The binder covers a mostly helical surface of a barstar (barnase inhibitor) domain-containing protein from Mesorhizobium. Target residues P80, D81, L82, A84, A85, E88, S89 and F92 form a stretch that mixes acidic and nonpolar side chains. T16, A17, W37 and I41 are also helical, while D15, N36 and R79 lie in loops.

Target sequence: MQHRLVRVDCSQINDTADLHDRFAQTFGFPAFYGRNWDAWIDCMSHLDEPGAGLSAIHVEEGGIVVIHLSEAEALKRRRPDLLAALCESAAFVNWRRIEAGAAAILSLSFAA

The binder is a nanobody, and its starting sequence is: EVQLVESGGGLVQAGGSLRLSCVASGINANLYYMAWYRQPPGNERDWVATIILDSTLYADSVKGRFTVSRDNAKNTLYLQMNSLEPEDTATYYCWDIDLEIWGQGTLVTVSS

The predicted pose of the binder on its target:
Amino acid sequence: MQHRLVRVDCSQINDTADLHDRFAQTFGFPAFYGRNWDAWIDCMSHLDEPGAGLSAIHVEEGGIVVIHLSEAEALKRRRPDLLAALCESAAFVNWRRIEAGAAAILSLSFAA
Amino acid sequence: EVQLVESGGGLVQAGGSLRLSCVASGINANLYYMAWYRQPPGNERDWVATIILDSTLYADSVKGRFTVSRDNAKNTLYLQMNSLEPEDTATYYCWDIDLEIWGQGTLVTVSS
């Protein structure tokens, strides 16, 4: 099973636009990325499908992308709603894939 | 454009209950990434509750007393407030996490 670690520094996230910018830059989302949670879910659901053109970061089928969130405690204090949206959207990606007969693809790792 | 309009605020005695409503209107309005905030008189805006997809989270100060829910058919977000205390006195706002827009607010006054 392949694990791929992707680091996201939450200290650079102050609002929803920052979050989408950081993920789009880090994961290489396409220029038509909608910059909303539905678009985030779509892109992150296909990290094992390079041909989909939805990201530049990939894993093999059955692999896991580990999103390491540094400074997450500070983000939780200033924007608990935004951190919650990130966590729930990541869980939703995994659950939608499992219900469709695919493997989970995301894992979250937190650091203060 | 999406607009959020809160209602249901008013004067209530301590121990009482109120239900706040937030009606969303406009093209592409949806209620899957929403939060409630409140601003006590003379103070900063405080997070109250978040509803993300089917998950809910609450601030410690309201946990067990407040419940957020969504009625998609009416495009309405609700905040049920029970066991109200004078410290719950505030203007309550709904907040769209994706669009980062506020409603106009509805005033809740809890008297002893």

Numbering runs sequentially along each chain and follows no antibody scheme. All structures and outcomes here are computed predictions, and real binding may differ. Each trial makes substitutions in the best design so far and is compared with it.

What happens with Y33→W/E100→D, in the binder's CDR1 and CDR3 loops?

Predicted affinity falls sharply, and the binder can no longer be placed reliably. Y33 rests against the target's W37, while E100 hydrogen-bonds to target T16 and forms a salt bridge with R79. Tryptophan may be too bulky or aspartate too short, but the trial cannot separate the two.

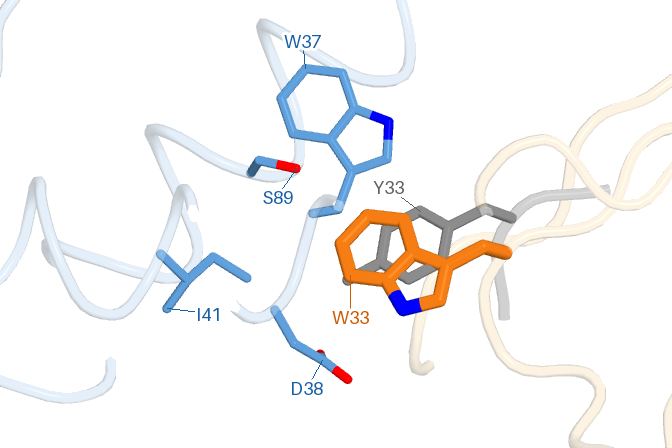
Y33→W near target W37, D38, I41 and S89, with the old side chain gray, the new one orange and target residues blue. Here and below, any dashes link polar atoms that lie close in one sampled model; only those that persist from model to model count as bonds in the text.

How does Y33→F/S55→H, in CDR1 and CDR2, fare?

It ranks about the same and is not kept. F33 retains the contact with target W37 and adds A85. H55 lies against target E88 and hydrogen-bonds to it, as serine does. Both replacements preserve the existing interactions, which may be why little changes.

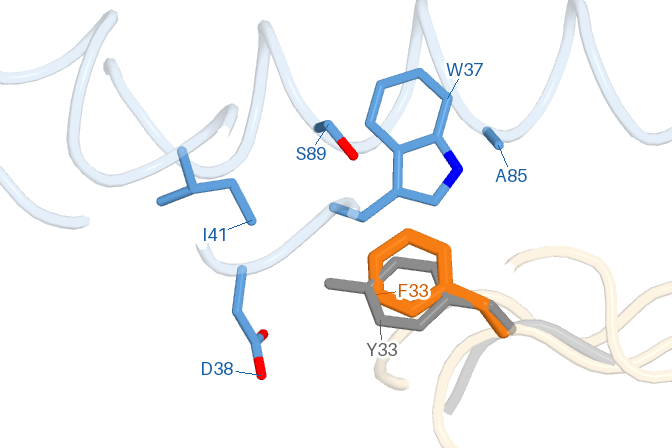
Y33→F beside target W37, I41, A85 and S89.

What comes of L53→G/D54→G in CDR2?

The design ranks far worse, with no dependable binding arrangement. L53 covers the target's F92, whereas D54 has no lasting contact. Adjacent glycines remove that nonpolar cover and probably loosen the loop, and either effect could matter.

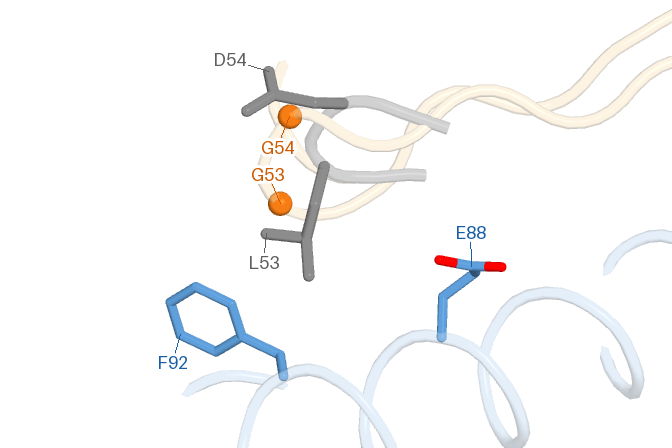
L53→G/D54→G with target E88 and F92.

What does T50→S, in CDR2, do?

Predicted affinity rises, making this the best design so far. Threonine sits against target D81, while serine, a methyl group smaller, only grazes it. Elsewhere, the binder's Y33 gains contact with target A85 and a hydrogen bond to S89, and L53 reaches E88. The benefit may come from a small shift in how the binder sits.

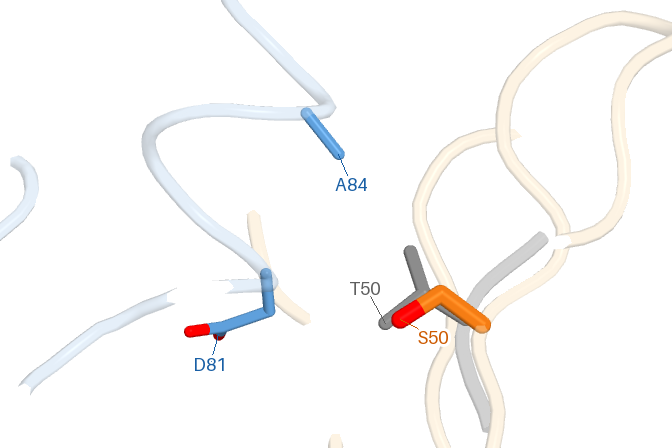
T50→S next to target D81 and A84.

And S50→D/E100→V?

This pair ranks far worse and leaves the binder's position uncertain. Aspartate would put a negative charge beside target D81, which S50 only brushes. Valine cannot make the side-chain hydrogen bond to target T16 or the salt bridge to R79 that E100 provides. Either could be responsible.

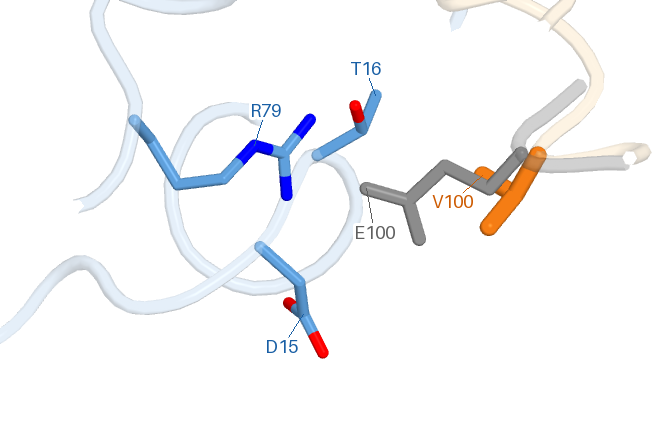
E100→V, laid onto the earlier design's pose, with target D15, T16 and R79.

What is the effect of L53→F/L57→F in CDR2?

The design ranks better, and both substitutions are carried forward. F53 meets target E88 and F92, as leucine does, while F57 keeps A84 and extends to E88. In the binder's framework, Y37 gains a hydrogen bond to target R79, and both Y37 and W47 settle against D81. The broader rings plausibly cover the helix more fully, though this trial cannot divide the credit.

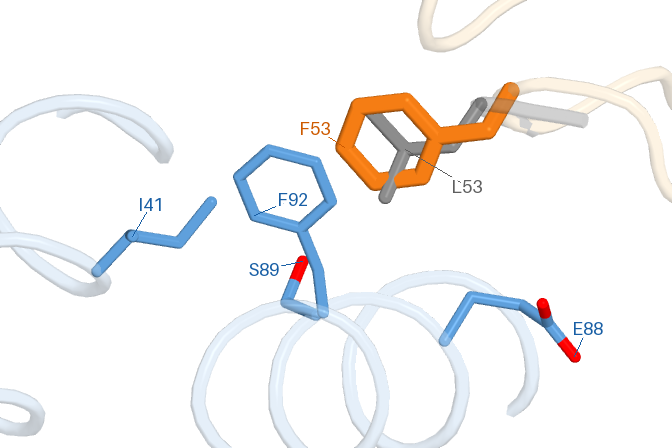
L53→F among target I41, E88, S89 and F92.

Where does Y33→L/D98→A, in CDR1 and CDR3, lead?

Predicted affinity drops steeply, and no trustworthy complex emerges. Y33 touches target W37 and A85 and hydrogen-bonds to S89. D98 lies against target N36 and W37 and bonds to the backbone of W37. The pair removes an aromatic ring and polar groups around the same tryptophan, so the cause may lie with either.

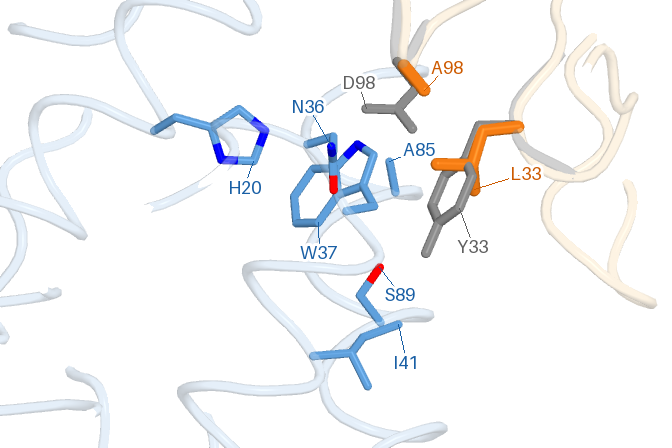
D98→A/Y33→L, laid onto the earlier design's pose, with target N36, W37, A85 and S89.

How about I97→V/E100→Q in CDR3?

The result ranks far worse, with no clear docking position. I97 contacts target D81 and L82 and makes a backbone hydrogen bond to T16. E100 still bonds to T16, though it now lacks the R79 salt bridge. Both substitutions are conservative, so this loop may be sensitive to small losses of bulk or charge.

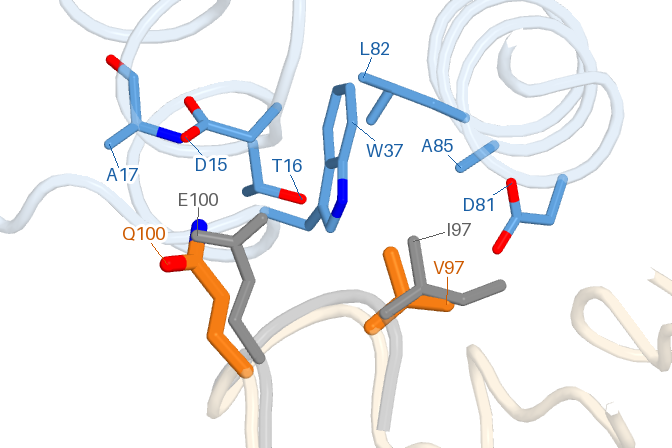
E100→Q/I97→V, laid onto the earlier design's pose, with target D15, T16, D81 and L82.

What does E100→R do by itself?

Predicted affinity falls a long way, and the binder has no reliable placement. E100 sits near the target's negatively charged D15, so a positive residue might seem attractive. But glutamate can accept a hydrogen bond from the backbone of T16, which arginine's side chain cannot, and target R79 is also nearby. Those factors probably outweigh relief of the repulsion.

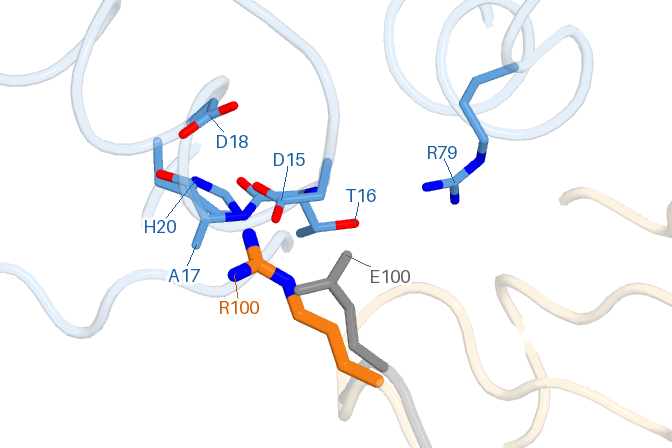
E100→R, laid onto the earlier design's pose, with target D15, T16 and R79.

How does F53→I compare?

It ranks worse. Isoleucine still touches target E88 and F92, but the binder's Y37 loses its hydrogen bond to R79 and W47 loses contact with D81. The smaller, branched side chain may seat the binder differently, with effects that reach the framework.

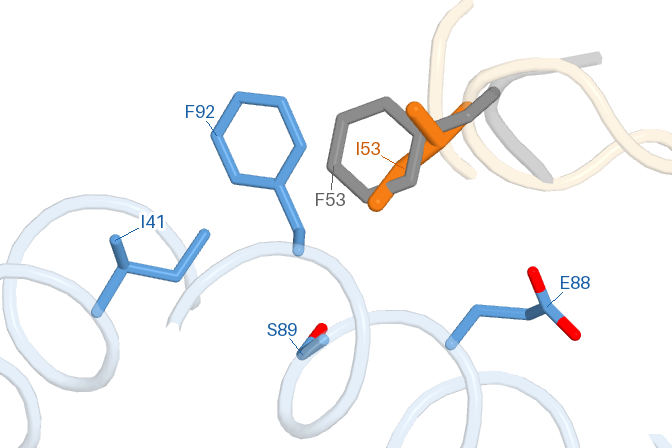
F53→I among target I41, E88, S89 and F92.

What follows from I52→F/F53→L in CDR2?

The design ranks far worse, and its binding mode cannot be established. I52 fits against target A84, A85 and E88, where a ring may be too large. Leucine at 53 is compatible with a well-defined complex in earlier designs, which points toward F52 without isolating it.

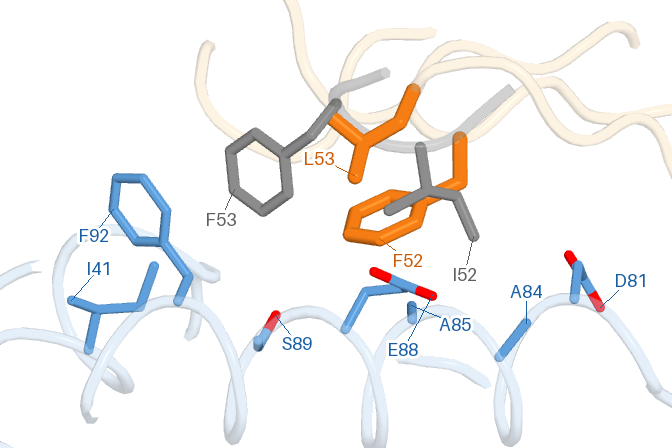
I52→F/F53→L with target A84, A85, E88 and F92.

What about I97→V/D98→F?

Predicted affinity falls heavily, with no credible arrangement of the two proteins. Valine shortens the side chain that meets target D81 and L82. Phenylalanine replaces the small acid that bonds to the backbone of target W37 with a large ring unable to do so. Their separate costs are unknown.

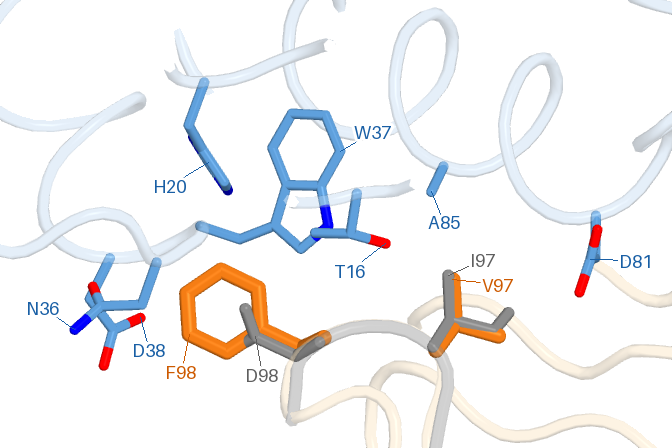
D98→F/I97→V, laid onto the earlier design's pose, with target T16, N36, W37 and D81.

How does S50→T/W95→Y, in CDR2 and CDR3, turn out?

Predicted affinity rises, and this becomes the best design so far. T50 restores closer contact with target D81. Y95 gives up tryptophan's hydrogen bond to D81 and only skims that residue and R79, while the binder's I97 loses contact with L82. These contacts do not readily explain the gain. Since serine ranks above threonine earlier, the best choice at 50 may depend on its neighbors.

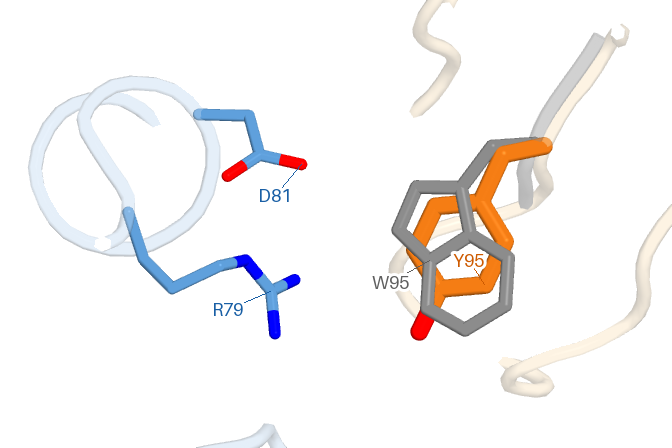
W95→Y near target R79 and D81.

What happens with F53→K?

It ranks far worse. Lysine still lies against target F92, and the binder's E100 picks up contact with D15, but Y33 loses both A85 and its hydrogen bond to S89. A flexible, charged side chain is probably a poor partner for F92, even with the acidic E88 nearby.

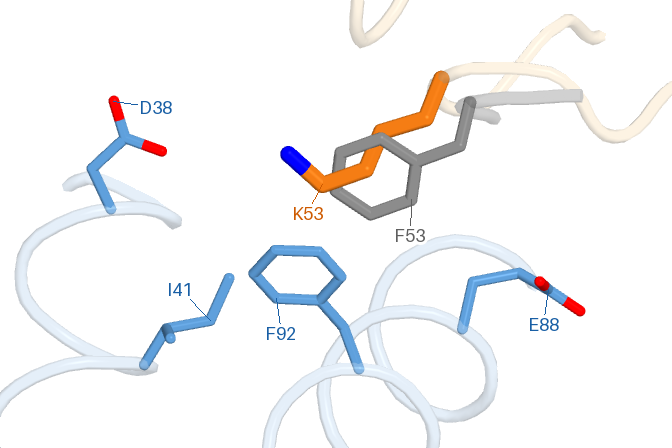
F53→K with target D38, I41, E88 and F92.

And Y33→I/F53→I?

Predicted affinity is much lower, and the complex becomes uncertain. The pair removes the ring against target W37 and A85, the hydroxyl that bonds to S89, and the ring on F92. F53→I alone is a milder setback in an earlier design, suggesting that I33 adds to the loss.

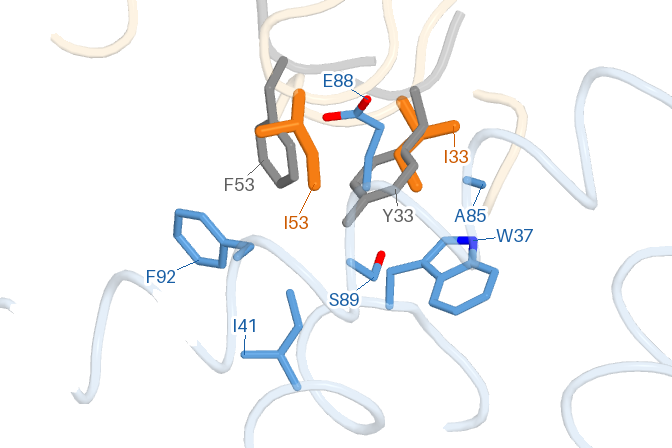
F53→I/Y33→I with target W37, A85, S89 and F92.

What is the outcome of Y33→F/Y95→W?

The design ranks worse. F33 keeps target W37 and A85 but cannot hydrogen-bond to S89. W95 regains its bond to target D81, and the binder's F53 reaches I41. The missing hydroxyl may matter more here than in the earlier F33 trial, whose parent lacks the S89 bond, but the return to tryptophan could also be responsible.

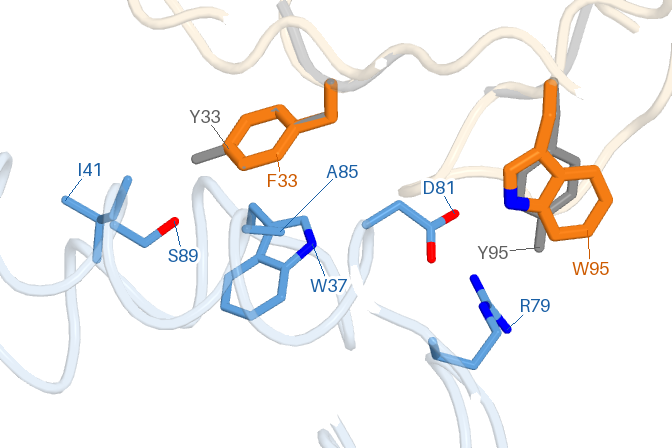
Y33→F/Y95→W with target W37, R79, D81, A85 and S89.

How does F53→L fare alone?

Predicted affinity falls. Leucine touches target F92 just as phenylalanine does, so the contacts offer no clear explanation. A flat aromatic face may simply fit F92 better, consistent with the results for isoleucine and lysine.

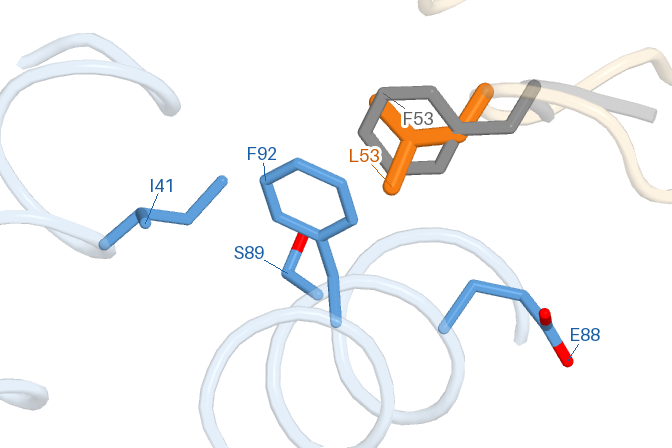
F53→L among target I41, E88, S89 and F92.

What does F57→L/E100→R give?

It ranks far worse, and the binder finds no convincing position. Leucine shrinks the side chain spanning target A84 and E88, and arginine replaces the glutamate bonded to the backbone of T16. E100→R alone has a similar effect earlier, so this says little about position 57.

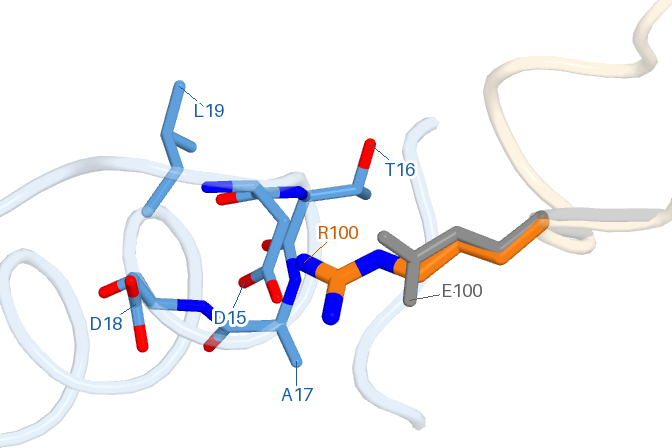
E100→R, laid onto the earlier design's pose, with target D15, T16 and A17.

The best design overall carries L53→F/L57→F/W95→Y, with position 50 back at threonine. It ranks far better than the start, and its interface is predicted with confidence.

Final sequence: EVQLVESGGGLVQAGGSLRLSCVASGINANLYYMAWYRQPPGNERDWVATIIFDSTFYADSVKGRFTVSRDNAKNTLYLQMNSLEPEDTATYYCYDIDLEIWGQGTLVTVSS

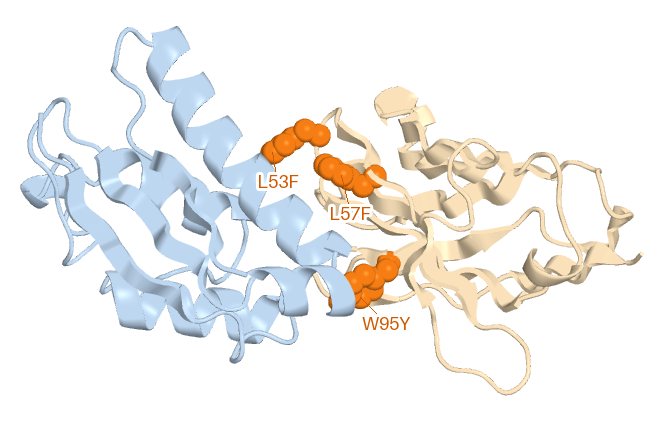
The whole final complex, with the target pale blue, the binder pale orange and side chains that differ from the start as orange spheres.

What, then, does this target want from a binder?

The predictions favor aromatic and nonpolar cover along the helix from A84 to F92. The best-supported choice is the binder's F53 against target F92, where leucine, isoleucine and especially lysine rank worse. Beside it, I52 fits against A84, A85 and E88, F57 spans A84 and E88, and S55 hydrogen-bonds to E88. Tyrosine suits binder position 33, offering a ring to target W37 and a hydroxyl to S89.

Around target R79, P80 and D81, the favored design uses framework Y37 and W47, a small neutral residue at 50, and tyrosine at 95, whose individual benefit is unproven. In CDR3 it keeps I97 against D81 and the acidic D98 and E100, which bond to the target backbone at W37 and T16.

The predictions argue against arginine at 100, despite the nearby D15. More tentatively, because these come only in pairs, they disfavor other replacements at 97, 98 and 100, tryptophan or aliphatic residues at 33, an acid at 50, a ring at 52, and glycines at 53 and 54.